Client: My target is a bacterial DUF924 domain-containing protein, with this sequence: MVDSLIDEIVDFWFDEAMKPYWFRRSDSFDRAVADTLGPHHEAAARGDYDHWMEDVDGCIALCVLLDQVPRNMFRDSPRAFETDAKARAVSDHAIANEFDLECTNDERIFLYLPYEHHEDMASQDRSVALFAERVEDDTTLRYAERHREIIQRFGRFPHRNAVLGRPSTPEEEAFLTEPDSSF

The starting binder is this nanobody: QVQLQESGGGLVQAGGSLRLSCAASGSTLKIVFMGWYRQAPGKEREFVAGIFGGSLTIYADSVKGRFTISRDNAKNTVYLQMNSLKPEDTAVYYCAVEAGPADTSPTRGGDIYEYWGQGTQVTVSS

Predicted complex (target, then binder):
Amino acid sequence: MVDSLIDEIVDFWFDEAMKPYWFRRSDSFDRAVADTLGPHHEAAARGDYDHWMEDVDGCIALCVLLDQVPRNMFRDSPRAFETDAKARAVSDHAIANEFDLECTNDERIFLYLPYEHHEDMASQDRSVALFAERVEDDTTLRYAERHREIIQRFGRFPHRNAVLGRPSTPEEEAFLTEPDSSF
Amino acid sequence: QVQLQESGGGLVQAGGSLRLSCAASGSTLKIVFMGWYRQAPGKEREFVAGIFGGSLTIYADSVKGRFTISRDNAKNTVYLQMNSLKPEDTAVYYCAVEAGPADTSPTRGGDIYEYWGQGTQVTVSS
């Protein structure tokens, strides 16, 4: 099945002009994401697009809408993380059906990121394995390994503590003063 | 380094039009965003319009339908066509450009840098 809306979402996110913004904070990019994809994030969160999971591009669009878009739209808010579990379920489905094997290198990154974003060691081990074995980019592997190191050490991401209203332990406070303590 | 030169400002009556341009030069970096901000006296600088690559445009709500942004990629020049001007459009208009290395990794590779023009005055009389 092909949905012209799926194509619009994928074409926006994977446009060469947008790729440099994927992993950095930018007010201009956040405005573009909110304008273009914001209503679709809300629809995906409600379940209106759940049927998109039946096909490769639909899974990519859902992971972008549920894992990435809220991080652009809801800076410094727990809302950034509210749909992470749903994004992981889409990733589970895509991988179980081997849809990720049909994806480009860049598309695979976004199918696997929901595991990297989870405060759970099993998800972190899965993330590192997927990036090591199926994504040809040493940088994404190093970031996956770094995320796993943090969860292995603390059981959670200390850089999220303030936003989530979680008191940091003294060890986490010391860690937060280090370079590269957040992404 | 990117250097920016705005032009096209001036004095115009309400309801009139102006076209601003901003030429980018001196860059080995890939320009990924060009846009316009404005600042009225005593106010914060605010976003007006922007264009990513050659085709994706975004506009502040206050200018939608009246202003049109466009880009000439061969000249690295962005234009802002401002129609139906109102006195509240009076401000210094600044060109802004975001650029980075041409071979930037899509994940955590090279930096995106912001560059700003010197500003051009637009004055809309009632």
């Amino acid at each position: 099945m092909v949905d012209s809306l799926i194509d619009e979402i994928v074409d926006f996110w994977f446009d060469e002009a947008m790729k440099p913004y994927w992993f950095r904070r930018s007010d201009s990019f956040d405005r573009a994401v909110a304008d273009t994809l914001g209503p679709h994030h809300e629809a995906a969160a409600r379940g209106d697009y759940d049927h998109w999971m039946e096909d490769v591009d639909g899974c990519i669009a859902l992971c972008v809408l549920l894992d990435q878009v809220p991080r652009n739209m809801f800076r410094d808010s727990p809302r950034a993380f509210e749909t992470d579990a749903k994004a992981r379920a889409v990733s589970d489905h895509a991988i179980a059906n081997e849809f990720d094997l049909e994806c480009t290198n860049d598309e695979r990154i976004f199918l696997y990121l929901p595991y990297e974003h989870h405060e759970d060691m099993a998800s972190q081990d899965r993330s590192v394995a997927l990036f090591a074995e199926r994504v040809e980019d040493d940088t994404t592997l190093r970031y996956a390994e770094r995320h796993r190191e943090i969860i292995q050490r603390f059981g959670r991401f200390p850089h999220r503590n303030a936003v989530l209203g979680r008191p940091s332990t003294p060890e986490e406070e010391a860690f937060l003063t280090e370079p590269d303590s957040s992404f | 380094q990117v250097q920016l030169q705005e032009s096209g400002g001036g004095l115009v009556q309400a309801g009139g039009s102006l076209r601003l341009s901003c030429a980018a030069s001196g860059s080995t970096l890939k320009i990924v965003f060009m846009g316009w901000y404005r600042q009225a006296p005593g106010k914060e600088r605010e976003f007006v319009a922007g264009i990513f690559g050659g085709s994706l445009t975004i506009y502040a709500d206050s200018v939608k339908g009246r202003f049109t942004i466009s880009r000439d990629n061969a000249k690295n020049t962005v234009y802002l066509q401002m129609n139906s001007l109102k006195p509240e459009d009076t401000a210094v208009y600044y060109c802004a450009v975001e650029a980075g290395p041409a071979d930037t990794s899509p994940t955590r590779g090279g930096d995106i840098y912001e560059y700003w023009g010197q500003g051009t005055q637009v004055t809309v009389s009632s």

How does it sit on the target?

Consultant: Every structure and outcome here is computed, with nothing measured in a laboratory. Numbering runs sequentially along each chain, without an antibody scheme.

In the binder's CDR2 loop, Phe52 nestles among the target's Met18, Tyr21, Ser28, Phe29 and Ala32, all in helices, with binder Leu56 and Ile58 alongside. CDR1 contributes Val32 and Phe33, and framework Phe47 leans on target Arg31. In CDR3, Glu98 hydrogen-bonds to target Tyr21 and Ser28. Farther along, that loop covers target Trp22 and Phe23, and the backbone of its Gly109 and Gly110 hydrogen-bonds to target Arg24.

Client: The first round changes binder Arg108 to Tyr. The arginine, in CDR3, rests against target Phe23 and Tyr143. What happens?

Consultant: The mutation is predicted to be neutral, so the starting design stays. Tyrosine keeps target Phe23 and trades Tyr143 for Thr139 and Thr140, while binder Thr107 loses its hydrogen bond to target Asp137. Gains and losses may cancel.

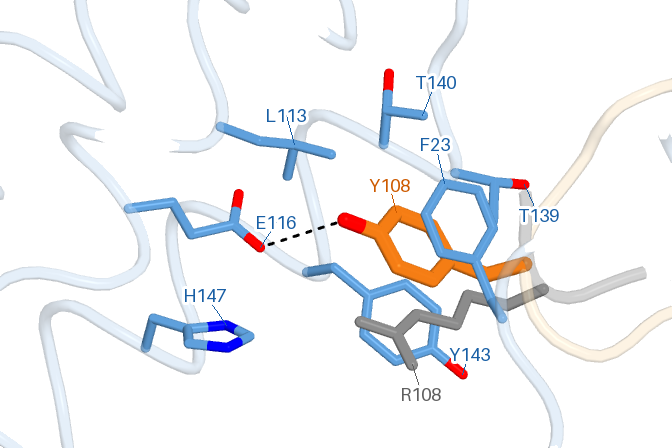
Binder Arg108 to Tyr, with the old side chain gray, the new one orange, and target residues including Phe23, Thr139, Thr140 and Tyr143 blue. Each close-up shows one of several predicted models, with close polar atoms joined by dashes; only those that persist from model to model count as bonds in the text.

Client: What about binder Thr107 to Ile? Besides bonding to Asp137, the threonine touches target Phe23 and Thr140.

Consultant: It ranks about level and is not kept. Isoleucine retains the packing and adds target Ile109 and Thr139, but has no hydroxyl for Asp137. The extra nonpolar contact probably just offsets the missing bond.

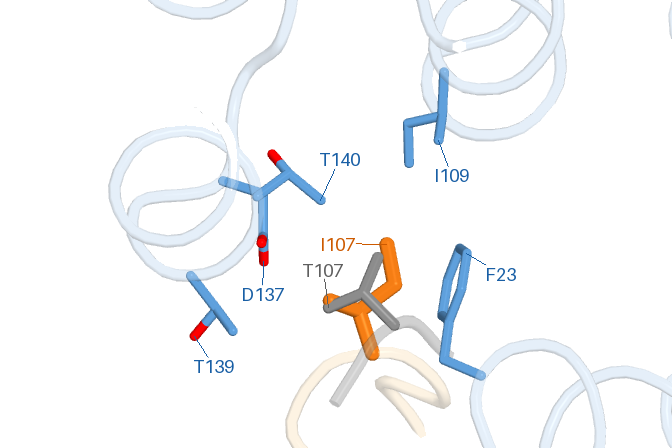
Binder Thr107 to Ile, beside target Phe23, Ile109, Asp137, Thr139 and Thr140.

Client: And Phe52 to Leu, in CDR2? That ring lies against target Met18, Tyr21, Ser28, Phe29 and Ala32.

Consultant: That is expected to hurt, so phenylalanine stays. Leucine reaches only target Met18 and Tyr21, and binder Leu56 also loses touch with Met18. Although still hydrophobic, leucine seems too small to span this patch.

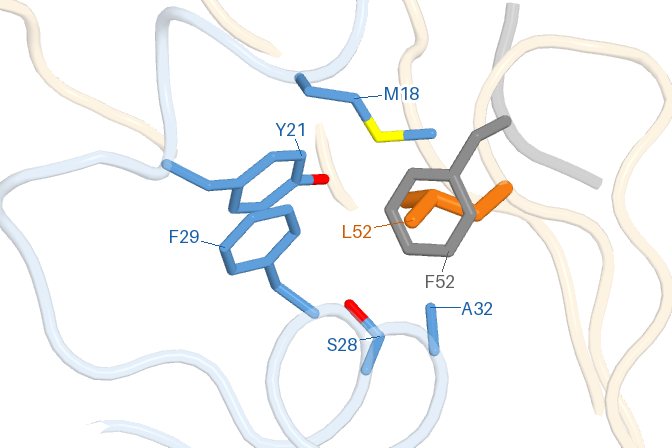
Binder Phe52 to Leu, among target Met18, Tyr21, Ser28, Phe29 and Ala32.

Client: Ser105 in CDR3 only grazes target Asp137. How does Ser105 to Val fare?

Consultant: The ranking hardly moves, and the mutation is dropped. Valine finds no lasting partner, and binder Thr107 lets go of target Phe23 and Asp137. This side chain appears to contribute little.

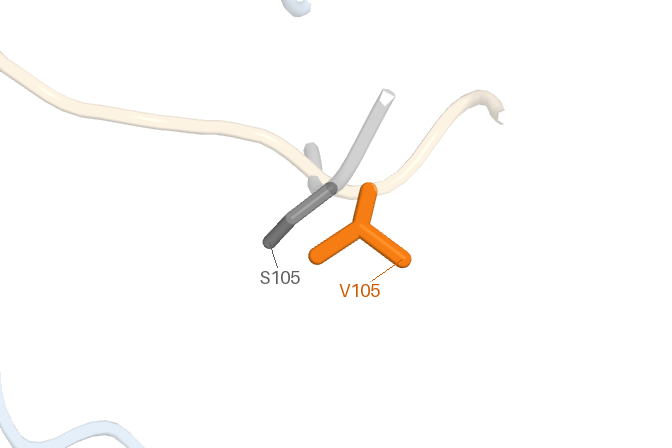
Binder Ser105 to Val, with the old binder laid onto the new pose and no target residue near enough to draw.

Client: In CDR1, Phe33 sits against target Ser28. What does Phe33 to Leu do?

Consultant: It ranks lower than the starting design and is set aside. Leucine merely brushes target Tyr21 and Ser28. Binder Tyr37 gains a hydrogen bond to that serine, which apparently cannot replace the packing of a broad ring.

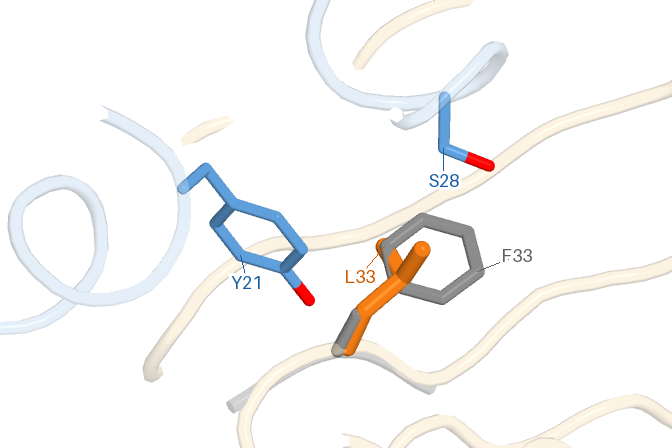
Binder Phe33 to Leu, near target Tyr21 and Ser28.

Client: Back at the binder arginine that touches target Phe23 and Tyr143, what about Arg108 to Pro?

Consultant: This is predicted to be neutral, leaving the starting design in place. Proline meets target Trp22 instead. Binder Val32 reaches target Ala17, binder Pro106 reaches target Glu16, and binder Gly109 forms a backbone-to-backbone hydrogen bond with target Lys19. However, binder Thr107 loses target Phe23 and Asp137. The loop may have several comparably good arrangements.

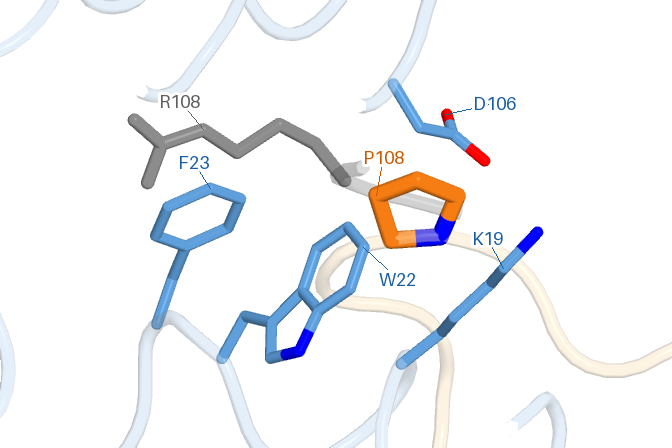
Binder Arg108 to Pro, with the old binder laid onto the new pose, near target Lys19, Trp22, Phe23 and Asp106.

Client: Binder Phe52 to Tyr adds a hydroxyl to the ring that contacts target Met18, Tyr21, Ser28, Phe29 and Ala32. How does it compare?

Consultant: It ranks far lower and is discarded. Tyrosine hydrogen-bonds to both the side chain and backbone of target Ser28, but no longer packs against Phe29. In CDR3, Thr107 loses its packing and Gly110 loses its bond to target Arg24. Making room for the hydroxyl in a snug site probably costs more than the new bonds repay.

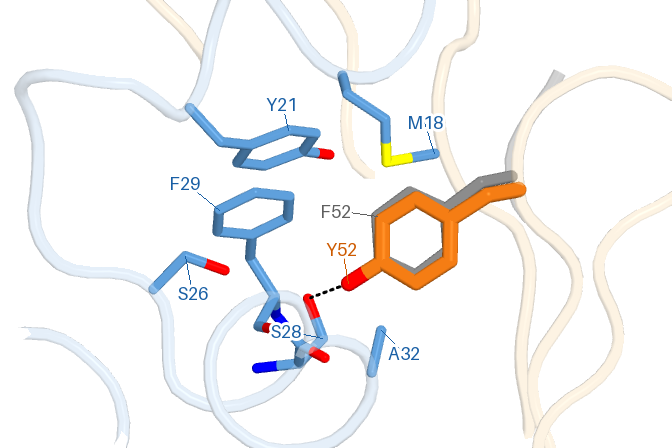
Binder Phe52 to Tyr, among target Met18, Tyr21, Ser26, Ser28, Phe29 and Ala32.

Client: What about Val32 to Leu in CDR1, where valine touches target Tyr21?

Consultant: It is predicted to be beneficial, and this becomes the best design so far. Leucine keeps target Tyr21 and extends to Pro20. Binder Glu98 also settles against that tyrosine and gains a hydrogen bond to target Ser26. The longer hydrophobic side chain likely covers the proline and tyrosine rings better.

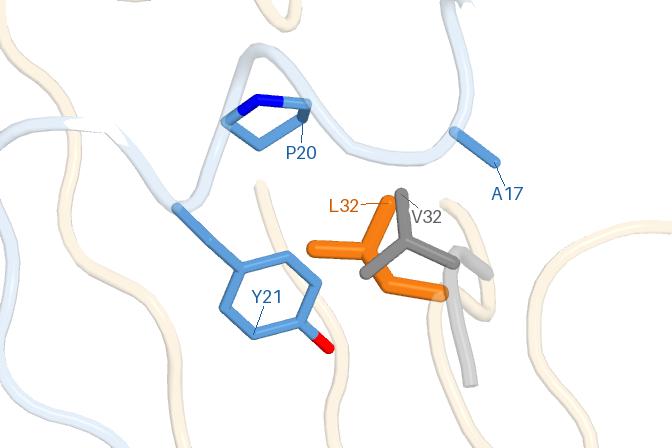
Binder Val32 to Leu, beside target Ala17, Pro20 and Tyr21.

Client: With Leu32 carried forward, binder Glu98 hydrogen-bonds to target Tyr21, Ser26 and Ser28. What follows from Glu98 to Arg?

Consultant: That is expected to hurt badly, and it is not kept. No reliable placement on the target emerges, so I cannot describe new contacts. A carboxylate accepts hydrogen bonds from clustered hydroxyls, a job that the longer, positive arginine presumably cannot take over.

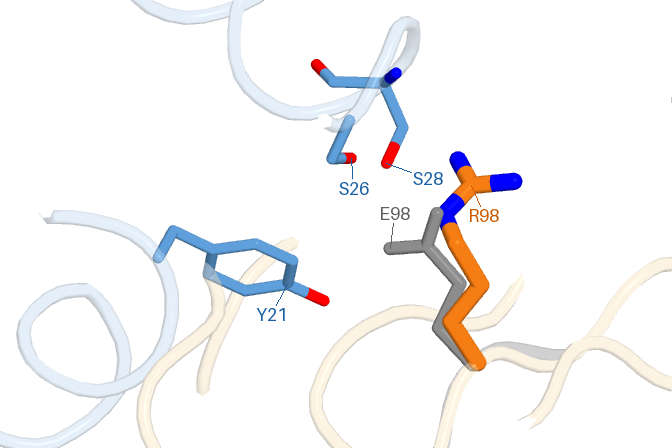
Binder Glu98 to Arg, with the variant laid onto the earlier design's pose, near target Tyr21, Ser26 and Ser28.

Client: And binder Glu98 to Phe, facing those same hydroxyls and the ring of target Tyr21?

Consultant: It is predicted to be strongly deleterious, so glutamate stays. Phenylalanine lies against target Tyr21 and Ser28, but the binder shifts. Its Leu32 leaves Tyr21, its Phe33 and Phe52 leave Ser28, and its Glu46 approaches target Asp35, another negative charge. Binder Tyr37 picks up packing and a backbone hydrogen bond at Ser28, apparently too little to make up for a bulky ring displacing the polar network.

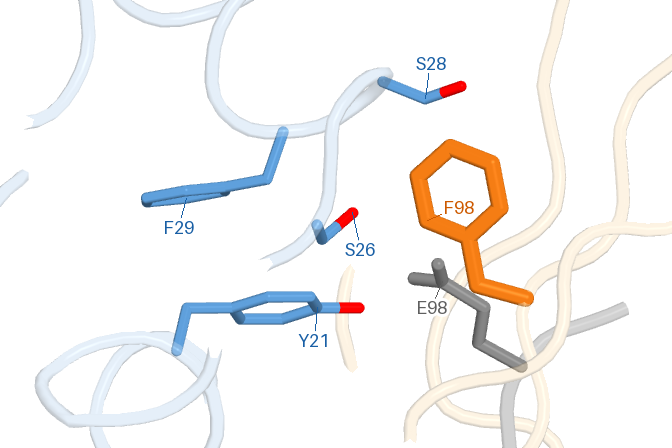
Binder Glu98 to Phe, near target Tyr21, Ser26, Ser28 and Phe29.

Client: How about binder Glu98 to Tyr, again replacing the partner of target Tyr21, Ser26 and Ser28?

Consultant: It ranks far lower than the best design so far and is dropped. Its binding position is too uncertain to interpret. Taken together, these replacements suggest that the site needs glutamate's size and charge, and that a hydroxyl is no substitute.

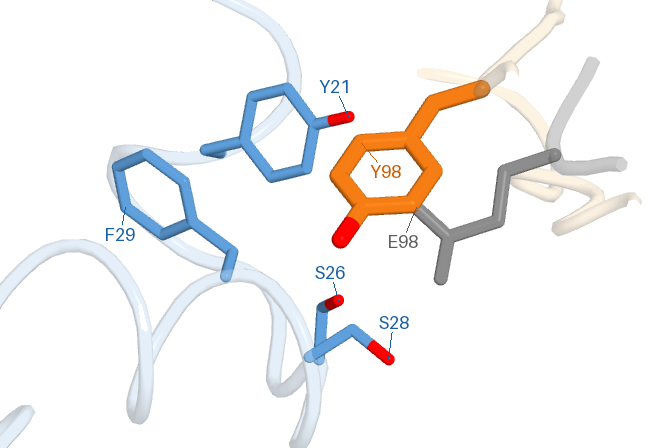
Binder Glu98 to Tyr, with target Tyr21, Ser26, Ser28 and Phe29.

Client: This round takes binder Phe33 to Tyr, at the ring resting on target Ser28. What is the prediction?

Consultant: The mutation is predicted to be neutral, and Phe33 remains. Tyrosine preserves the Ser28 contact. Binder Ile58 gains contact with target Asp35, while binder Glu98 loses its bond to target Ser26. Given the earlier leucine result, the aromatic ring seems to be what matters.

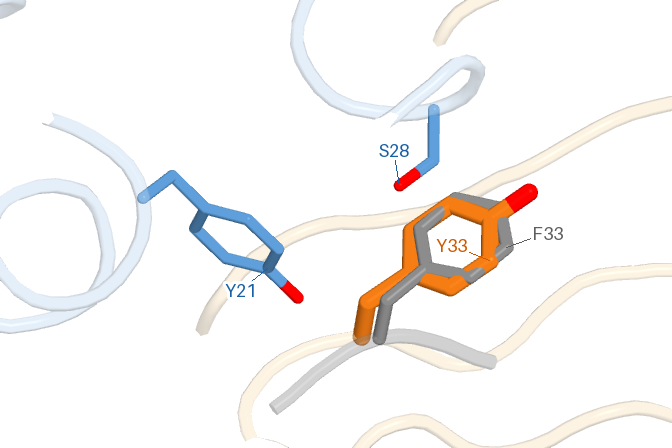
Binder Phe33 to Tyr, near target Tyr21 and Ser28.

Client: What does binder Arg108 to Tyr do in the Leu32 design, where the arginine has no stable contact with the target?

Consultant: Here it ranks lower and is not adopted. Tyrosine meets target Phe23, Thr139, Thr140 and Tyr143, while binder Thr107 loses its bond to target Asp137. That bond also broke when this mutation was neutral, so the contacts do not explain the difference.

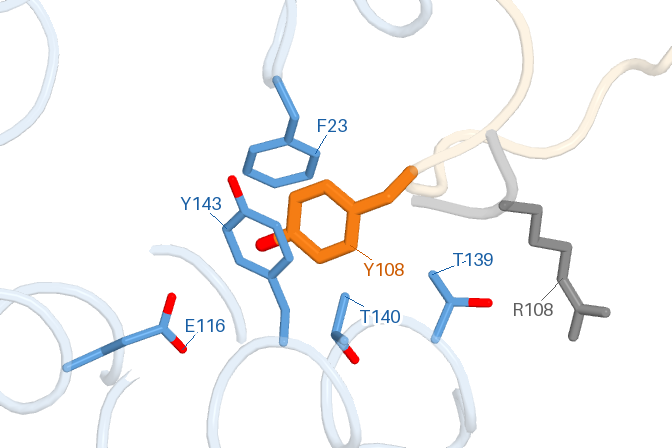
Binder Arg108 to Tyr, with the old binder laid onto the new pose, near target Phe23, Thr139, Thr140 and Tyr143.

Client: In CDR2, Ile58 now leans on target Arg31 and Ala32. What about Ile58 to Asn?

Consultant: This is expected to help, and it joins Leu32 in the best design so far. Asparagine keeps target Ala32, gives up Arg31 and hydrogen-bonds to Asp35. An amide plausibly suits this charged stretch of helix better than a hydrocarbon does. Elsewhere, binder Leu56 and Pro101 gain contact with target Asp15 and Arg24 respectively, while binder Glu98, Pro106 and Ile112 shed some packing, so the new bond may not be the whole reason.

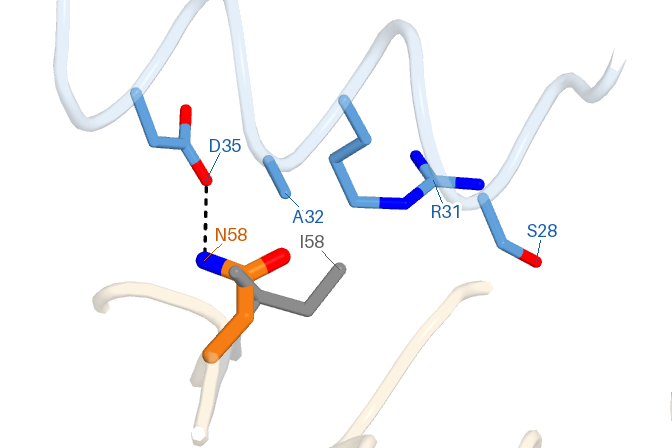
Binder Ile58 to Asn, beside target Ser28, Arg31, Ala32 and Asp35.

Client: With Leu32 and Asn58 in place, how does binder Phe52 to Leu fare? The ring still touches target Met18, Tyr21, Ser28, Phe29 and Ala32.

Consultant: It ranks far lower, so phenylalanine is retained. Leucine holds target Met18, Tyr21 and Phe29 but misses Ser28 and Ala32. Although binder Ile112 regains target Pro20, binder Leu56 loses target Asp15 and Met18, and binder Glu98 loses its bond to target Ser26. The full ring probably helps seat its neighbours too.

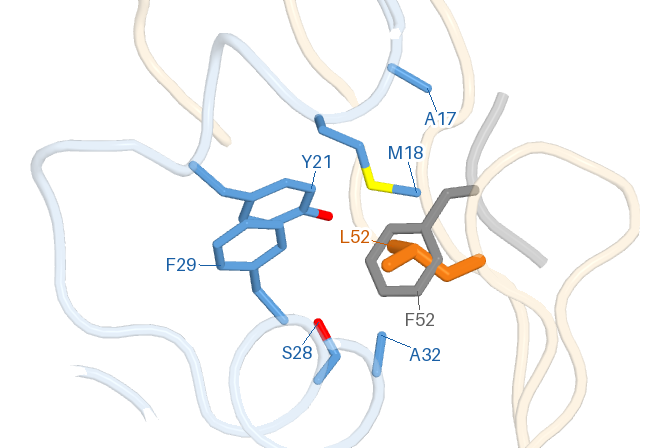
Binder Phe52 to Leu, among target Ala17, Met18, Tyr21, Ser28, Phe29 and Ala32.

Client: Which design is best overall?

Consultant: The one carrying Val32 to Leu and Ile58 to Asn. It ranks far higher than the start, and its interface is predicted with confidence. Its sequence is: QVQLQESGGGLVQAGGSLRLSCAASGSTLKILFMGWYRQAPGKEREFVAGIFGGSLTNYADSVKGRFTISRDNAKNTVYLQMNSLKPEDTAVYYCAVEAGPADTSPTRGGDIYEYWGQGTQVTVSS

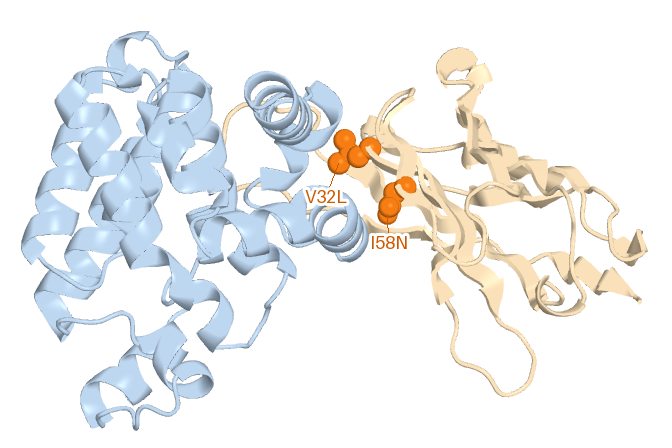
The whole final complex, with the target pale blue, the binder pale orange, and the changed side chains, Leu32 and Asn58, as orange spheres.

Client: So what does this target want from a binder?

Consultant: The predictions favor an interface built on binder Phe52, filling the patch around target Met18, Tyr21 and Phe29, and binder Glu98, accepting hydrogen bonds from target Tyr21, Ser26 and Ser28. Around these, they favor leucine at binder position 32 to reach target Pro20, an aromatic ring at 33 against target Ser28, and asparagine at 58 to pair with target Asp35. The modelled CDR3 backbone also holds target Arg24 through Gly109 and Gly110, though no mutation tests those glycines.

Mutations at binder positions 105, 107 and 108 bring no predicted gain, even when they add packing. The predictions argue against shrinking the ring at 33 or 52 to leucine, adding a hydroxyl at 52, putting tyrosine at 108 once Leu32 is present, and replacing Glu98 with arginine or an aromatic residue.